# Antibody variants against a Lactobacillaceae group-specific protein

Target, a group-specific protein from Lactobacillaceae: MYDTNLKKFYIAGSFRYVSLINELSARLESLGFTRTYDWTKNGKADSFEKLSKIANKEYKGIRDCDFLIFLFPGGKGANVEFGIATALKKKIYLLDLTNEIQDFEKTSTFYYLDNVYRFAGNVDDFPKFIEVQEVKVD

Starting antibody Fv, with heavy (HC) and light (LC) chains each numbered sequentially: VH: QVQLVQSGAEVKKPGSSVKVSCKASGYGLNSKGSHWVRQAPGQGLEWMGIIDIVFKTRYYNQRFKGRVTITADESTSTAYMELSSLRSEDTAVYYCARMDNDLLAFLYWGQGTLVTVSS VL: DIVMTQTPLSLSVTPGQPASISCRSSQSLVDFYGYTLLHWYLQKPGQSPQLLIYKVSQRASGVPDRFSGSGSGTDFTLKISRVEAEDVGVYYCMQTEKRPFTFGQGTKLEIK

Computed backbone of the complex, before any changes:
């Protein structure tokens, strides 16, 4: 028996990809996955206190996920979240949006760690790629 | 460039077990799942199961659940498929295969391992 | 389980003539945007299976353009425009849409 409803995900990516992030989230939720934290609904942080609150929610979202999705290329925040997920030994699905992951000027050695499952295929197949990896029978 | 090399052919008696190895090598392998497929003589292909060689999660085709065990040694890039309580019907060529993440299809196949079960 | 049904199970073809193999799935293989995880393999005598066509119609690297795939939903076709001696073997369709992954029964192609 397998049940994707027990699997939780976190999406790390640049805010410029917010439309894609929302679409991916909806497709993954339709497959039975649950999102730990939707940071796209945060207002602009205009105080150090608000920044801290946002960071704590993001950290908790990463800690509680079963896998992290990383949209490459990532901004500063997304790359920090990648690092947190790696340190917590999370499985990372990396979506290569620009087909540049193998460009040494744009890649990182950390994208090639064993916990990183890179995907440069058709973006529309990415949720299926995850589903194929995450379905468990026991 | 990517190569999957399997252990050699085996002859087994009914009731025993067989363990087939599959070592992956070469640059460009982007997937972590080691799949297993068998083919009885003159028959078609049958998917047996998968292991994620990093996180060690497993999925077995229900036809083989209880008799098949798939394991992996990440340090040697080697996956293993063990089939227990062998019967003559288990005589087959056993393949390991790796999916290409971008294609979502089995691109890389081992050379196959013939397992013969006879008394 | 998704059952994959191939027809015919055997073909005998004169070199240079076309061949056509059908594959039908027991369930639709359409993903969210109509992309379909239906693949074709050739197993030449004494060899491991090799990928010919992935995602219905995409040729794998090094596959000659005389091979083409088409279809949607539950009905899929592999065509060989002009059969050559090297095309001898067993052709399998396969789905990777849902676990367990399943193959068709195979279609044996022989040269007359």

Nothing here has been assayed; all structures and effects on binding are a model's predictions.

## Trial 1

What happens when HC p.Lys32Met in CDR-H1 is combined with LC p.Tyr33His in CDR-L1?

Prediction: The pair is predicted to diminish binding sharply, so the starting design stays. HC Lys32 forms a salt bridge with target Asp114 and rests against target Tyr117, while LC Tyr33 lies against target Arg27. Methionine lacks the charge and histidine offers a smaller ring. Either could matter, but the variant cannot be placed reliably on the target.

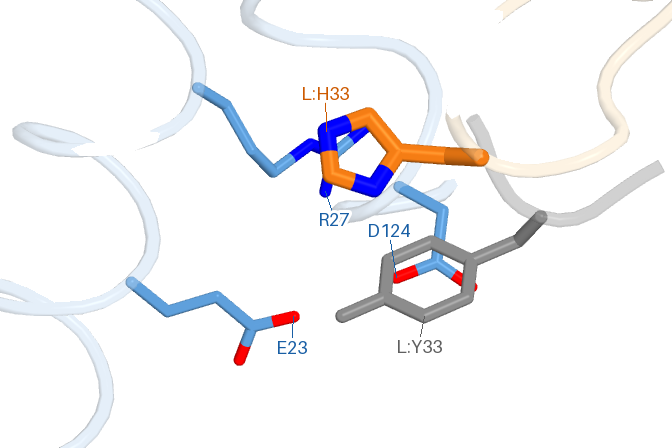
LC p.Tyr33His, overlaid on the earlier pose near target Glu23, Arg27 and Asp124, with the old side chain gray, the new one orange and target residues blue. Dashes in these pictures mark polar contacts in a single prediction; a bond that most other predictions lack is treated as absent in the text.

## Trial 2

How does HC p.Asp52Leu, in CDR-H2, compare with the start?

Prediction: It is predicted to diminish binding greatly and is dropped. HC Asp52 pairs with the charge of target Lys91, and both touches and hydrogen-bonds to target Tyr117. No dependable pose emerges with leucine, probably because its hydrocarbon side chain can make neither polar interaction.

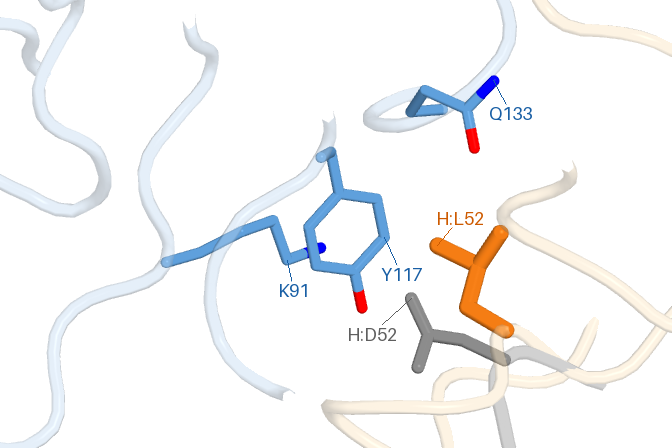
HC p.Asp52Leu, overlaid on the earlier pose near target Lys91, Tyr117 and Gln133.

## Trial 3

In CDR-H3, what does HC p.Asn101Thr do?

Prediction: Modelled binding is much diminished, so asparagine stays. HC Asn101 hydrogen-bonds to the backbone of target Arg118 and sits against target Phe129. Threonine is also polar, but its shorter, branched side chain may not reach these partners. The variant's own contacts are uncertain.

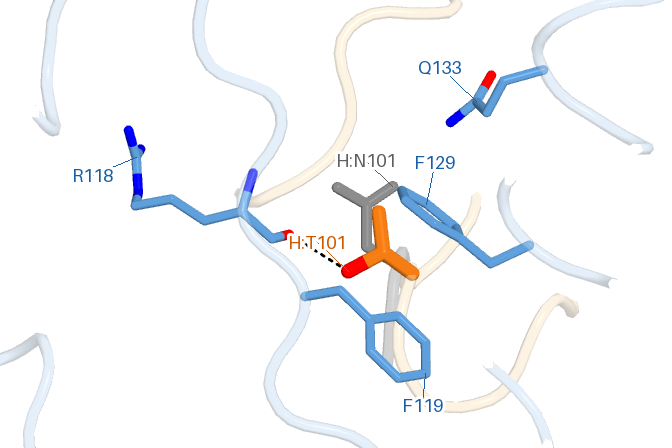
HC p.Asn101Thr beside target Arg118, Phe119 and Phe129.

## Trial 4

What follows from pairing HC p.Arg58Trp in CDR-H2 with HC p.Asp102Thr in CDR-H3?

Prediction: These edits are predicted to diminish binding severely, and neither is kept. HC Arg58 only grazes target Val137, whereas HC Asp102 nestles against target Ala120 and Gly121 and hydrogen-bonds to their backbone. Threonine may hold that loop poorly, or tryptophan may be too bulky. The variant has no trustworthy pose, and the two effects cannot be separated.

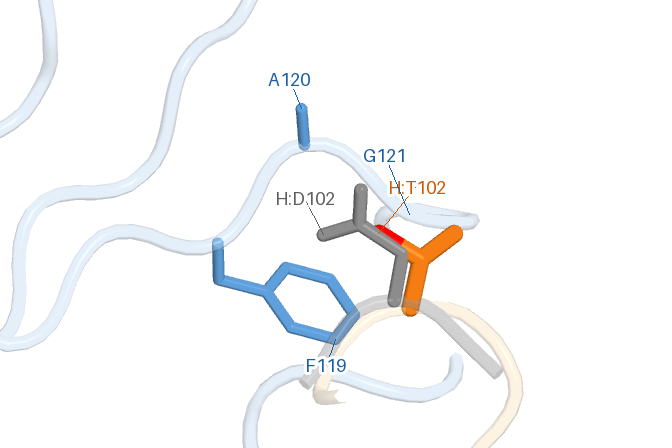
HC p.Asp102Thr, overlaid on the earlier pose near target Phe119, Ala120 and Gly121.

## Trial 5

What is the effect of placing an acid in CDR-L1 with LC p.Phe32Asp?

Prediction: Binding is predicted to be essentially unchanged, and the start remains the best design so far. LC Phe32 merely brushes target Arg27, and aspartate finds no lasting partner. The ring apparently contributes little.

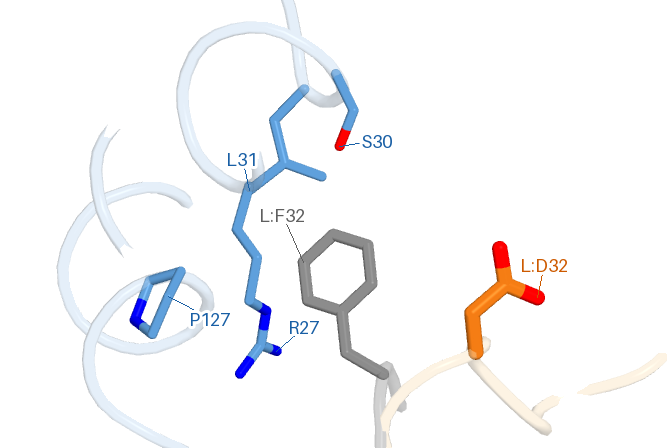
LC p.Phe32Asp near target Arg27, Ser30 and Leu31.

## Trial 6

How does the design respond to LC p.Thr96Ile in CDR-L3?

Prediction: The edit is predicted to boost binding and is carried forward. Both side chains only skim target Val132, so direct contact does not explain the result. Elsewhere, HC Asn30 gains hydrogen bonds to the backbone and side chain of target Arg118, and HC Leu104 settles against target Lys128. The larger, nonpolar isoleucine may act indirectly by adjusting how the loops sit.

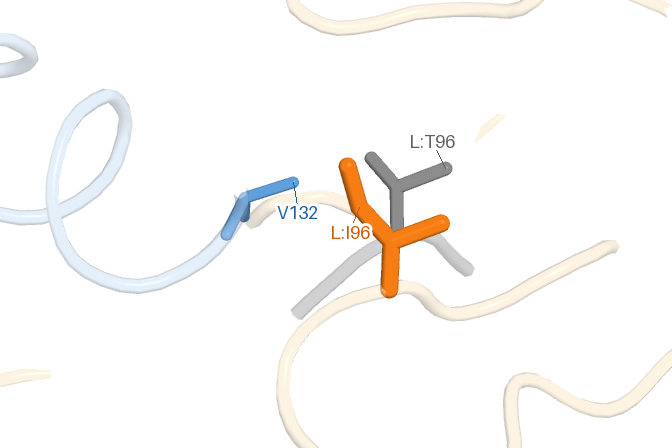
LC p.Thr96Ile beside target Val132.

## Trial 7

With LC Ile96 in place, what does HC p.Asp52Tyr do?

Prediction: It is predicted to diminish binding steeply and is discarded. Aspartate engages target Lys91 and Tyr117, while the tyrosine variant has no reliable placement. Tyrosine can hydrogen-bond, but like leucine it is larger and uncharged, which suggests that a hydroxyl cannot replace a compact acid here.

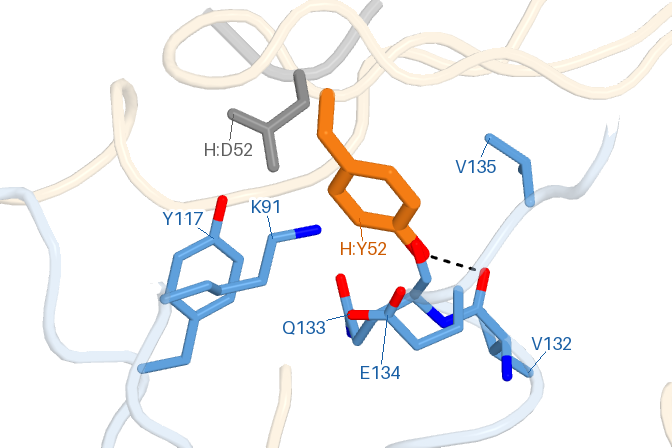
HC p.Asp52Tyr among target Lys91, Tyr117, Gln133 and Val135.

## Trial 8

How does HC p.Asn30Trp, in CDR-H1, fare against the best design so far?

Prediction: Expected binding is diminished, so asparagine remains. HC Asn30 lies against target Arg118, hydrogen-bonding to its backbone and side chain. Tryptophan keeps no stable contact with the target. This strand seems better served by a small amide than by a broad ring.

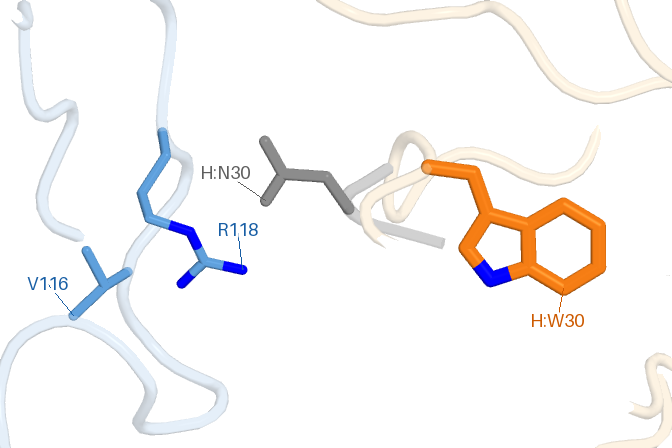
HC p.Asn30Trp near target Val116 and Arg118.

## Trial 9

What if HC p.Asp52Glu keeps the charge but lengthens the side chain?

Prediction: This edit is predicted to diminish binding and is set aside. Glutamate preserves the hydrogen bond and packing with target Tyr117 but loses the salt bridge to target Lys91. The bridge between LC Glu97 and target Lys128 also disappears. The extra methylene probably puts the charge in the wrong place.

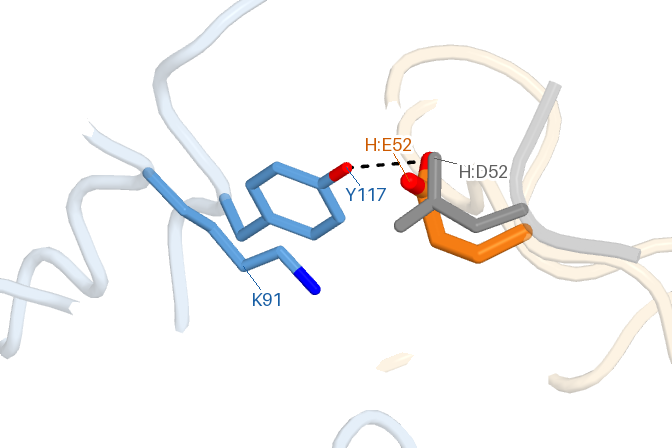
HC p.Asp52Glu beside target Lys91 and Tyr117.

## Trial 10

What do LC p.Phe32Arg and LC p.Tyr35Leu do together in CDR-L1?

Prediction: They are predicted to boost binding, and both join the best design so far. Where LC Phe32 has no persistent contact, the long, polar arginine hydrogen-bonds to the backbone of target Ser30. LC Tyr33 also gains a hydrogen bond to that serine.

LC Tyr35 touches target Asp124 and Asp125 and hydrogen-bonds to the former's backbone. Leucine gives up that bond and rests against target Asp125 and Lys128. The new bonds may outweigh the loss, though neither edit can be credited alone.

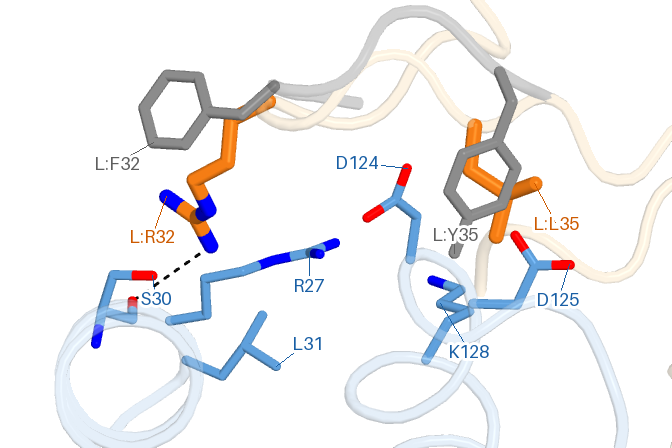
LC p.Phe32Arg and LC p.Tyr35Leu near target Ser30, Asp124, Asp125 and Lys128.

## Trial 11

Further along CDR-L1, what comes of LC p.Leu37Tyr?

Prediction: Tyrosine is predicted to boost binding and is kept. LC Leu37 leans on target Lys128. Tyrosine retains that contact and adds packing and a hydrogen bond with target Asp125, so a ring with a polar tip appears to suit this helix.

Nearby, LC Leu35 shifts from target Asp125 and Lys128 to Asp124, and LC Glu97 loses its salt bridge to target Lys128. HC Lys32 regains its bridge to target Asp114, and HC Asp52 adds a hydrogen bond to target Gln133.

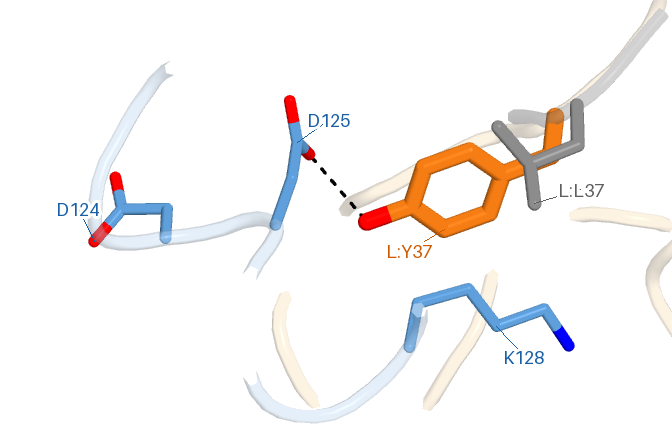
LC p.Leu37Tyr beside target Asp124, Asp125 and Lys128.

## Trial 12

What does a positive charge at the same position, LC p.Tyr37Arg, bring?

Prediction: Computed binding is drastically diminished, so tyrosine stays. Its ring spans target Asp125 and Lys128, hydrogen-bonding to the aspartate. Arginine could in principle pair with that acid, but it lacks the ring and may repel the lysine, a problem neither leucine nor tyrosine has. Without a credible pose, this explanation is tentative.

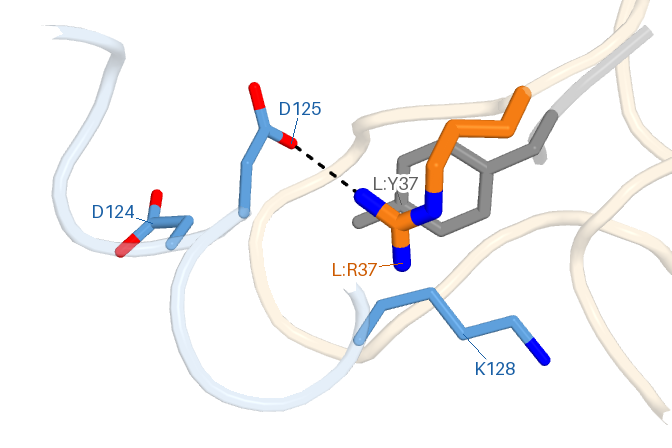
LC p.Tyr37Arg beside target Asp124, Asp125 and Lys128.

## Trial 13

What if HC p.Asp52Asn keeps the size but removes the charge?

Prediction: The amide is predicted to diminish binding and is not adopted. It still hydrogen-bonds to target Tyr117, but loses the packing there, the salt bridge to target Lys91 and the bond to target Gln133. HC Phe55 also parts from target Lys90, and LC Phe101 from target Val132. Taken with leucine, tyrosine and glutamate, this suggests that both charge and short reach matter.

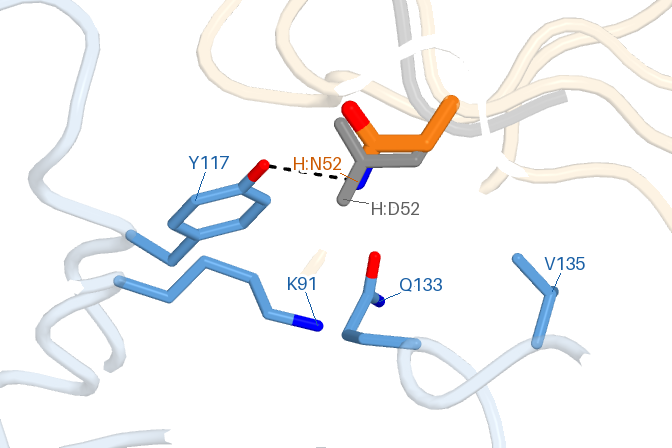
HC p.Asp52Asn among target Lys91, Tyr117 and Gln133.

## Trial 14

In CDR-L3, how do LC p.Ile96Gln and LC p.Arg99Asn fare together?

Prediction: The combination is predicted to diminish binding and is dropped. LC Gln96 keeps isoleucine's backbone hydrogen bond to target Lys128 but not its packing there. LC Arg99 forms a salt bridge with target Asp3 and hydrogen-bonds to the backbone of target Glu131 and Glu134, while the shorter, neutral asparagine holds no steady contact.

Also lost are the links from HC Lys32, HC Asp52 and LC Phe101 to target Asp114, Gln133 and Val132, respectively. Losing arginine looks costly, but either edit may contribute.

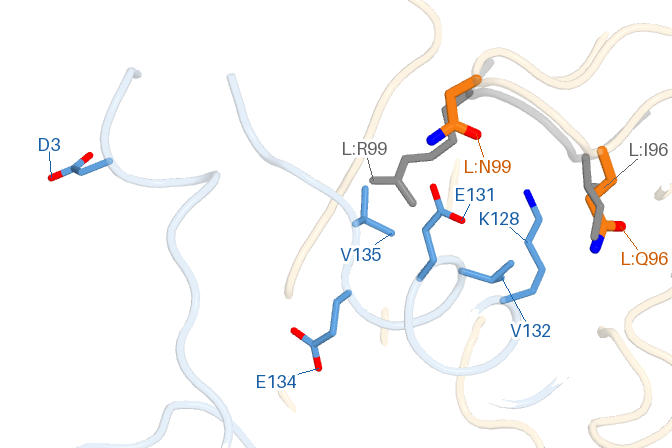
LC p.Ile96Gln and LC p.Arg99Asn near target Asp3, Lys128, Glu131 and Glu134.

## What this target wants

The best design overall comes from trial 11 and is predicted to bind far better than the start. It carries LC p.Phe32Arg, p.Tyr35Leu, p.Leu37Tyr and p.Thr96Ile.

Its sequence: VH: QVQLVQSGAEVKKPGSSVKVSCKASGYGLNSKGSHWVRQAPGQGLEWMGIIDIVFKTRYYNQRFKGRVTITADESTSTAYMELSSLRSEDTAVYYCARMDNDLLAFLYWGQGTLVTVSS VL: DIVMTQTPLSLSVTPGQPASISCRSSQSLVDRYGLTYLHWYLQKPGQSPQLLIYKVSQRASGVPDRFSGSGSGTDFTLKISRVEAEDVGVYYCMQIEKRPFTFGQGTKLEIK

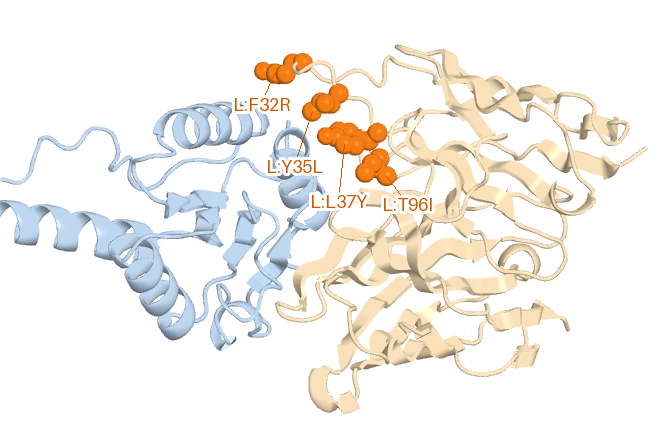
The final complex, with the target pale blue, the binder pale orange and side chains that differ from the start as orange spheres.

On the HC, the predictions favor short polar side chains: Asp52 for target Lys91 and Tyr117, and Asn30 and Asn101 for target Arg118. They also support keeping the charged HC Lys32 and Asp102, though these are edited only in pairs. HC Phe55, Met99 and Leu104 supply nonpolar packing in the model but are untested.

On the LC, they favor nonpolar Ile96, aromatic Tyr37 against target Asp125 and Lys128, and Arg32 together with Leu35. Paired edits also suggest keeping the ring of LC Tyr33 and the long, positive LC Arg99.

They argue against lengthening or neutralizing HC Asp52, and against tryptophan at HC 30, threonine at HC 101 and arginine at LC 37.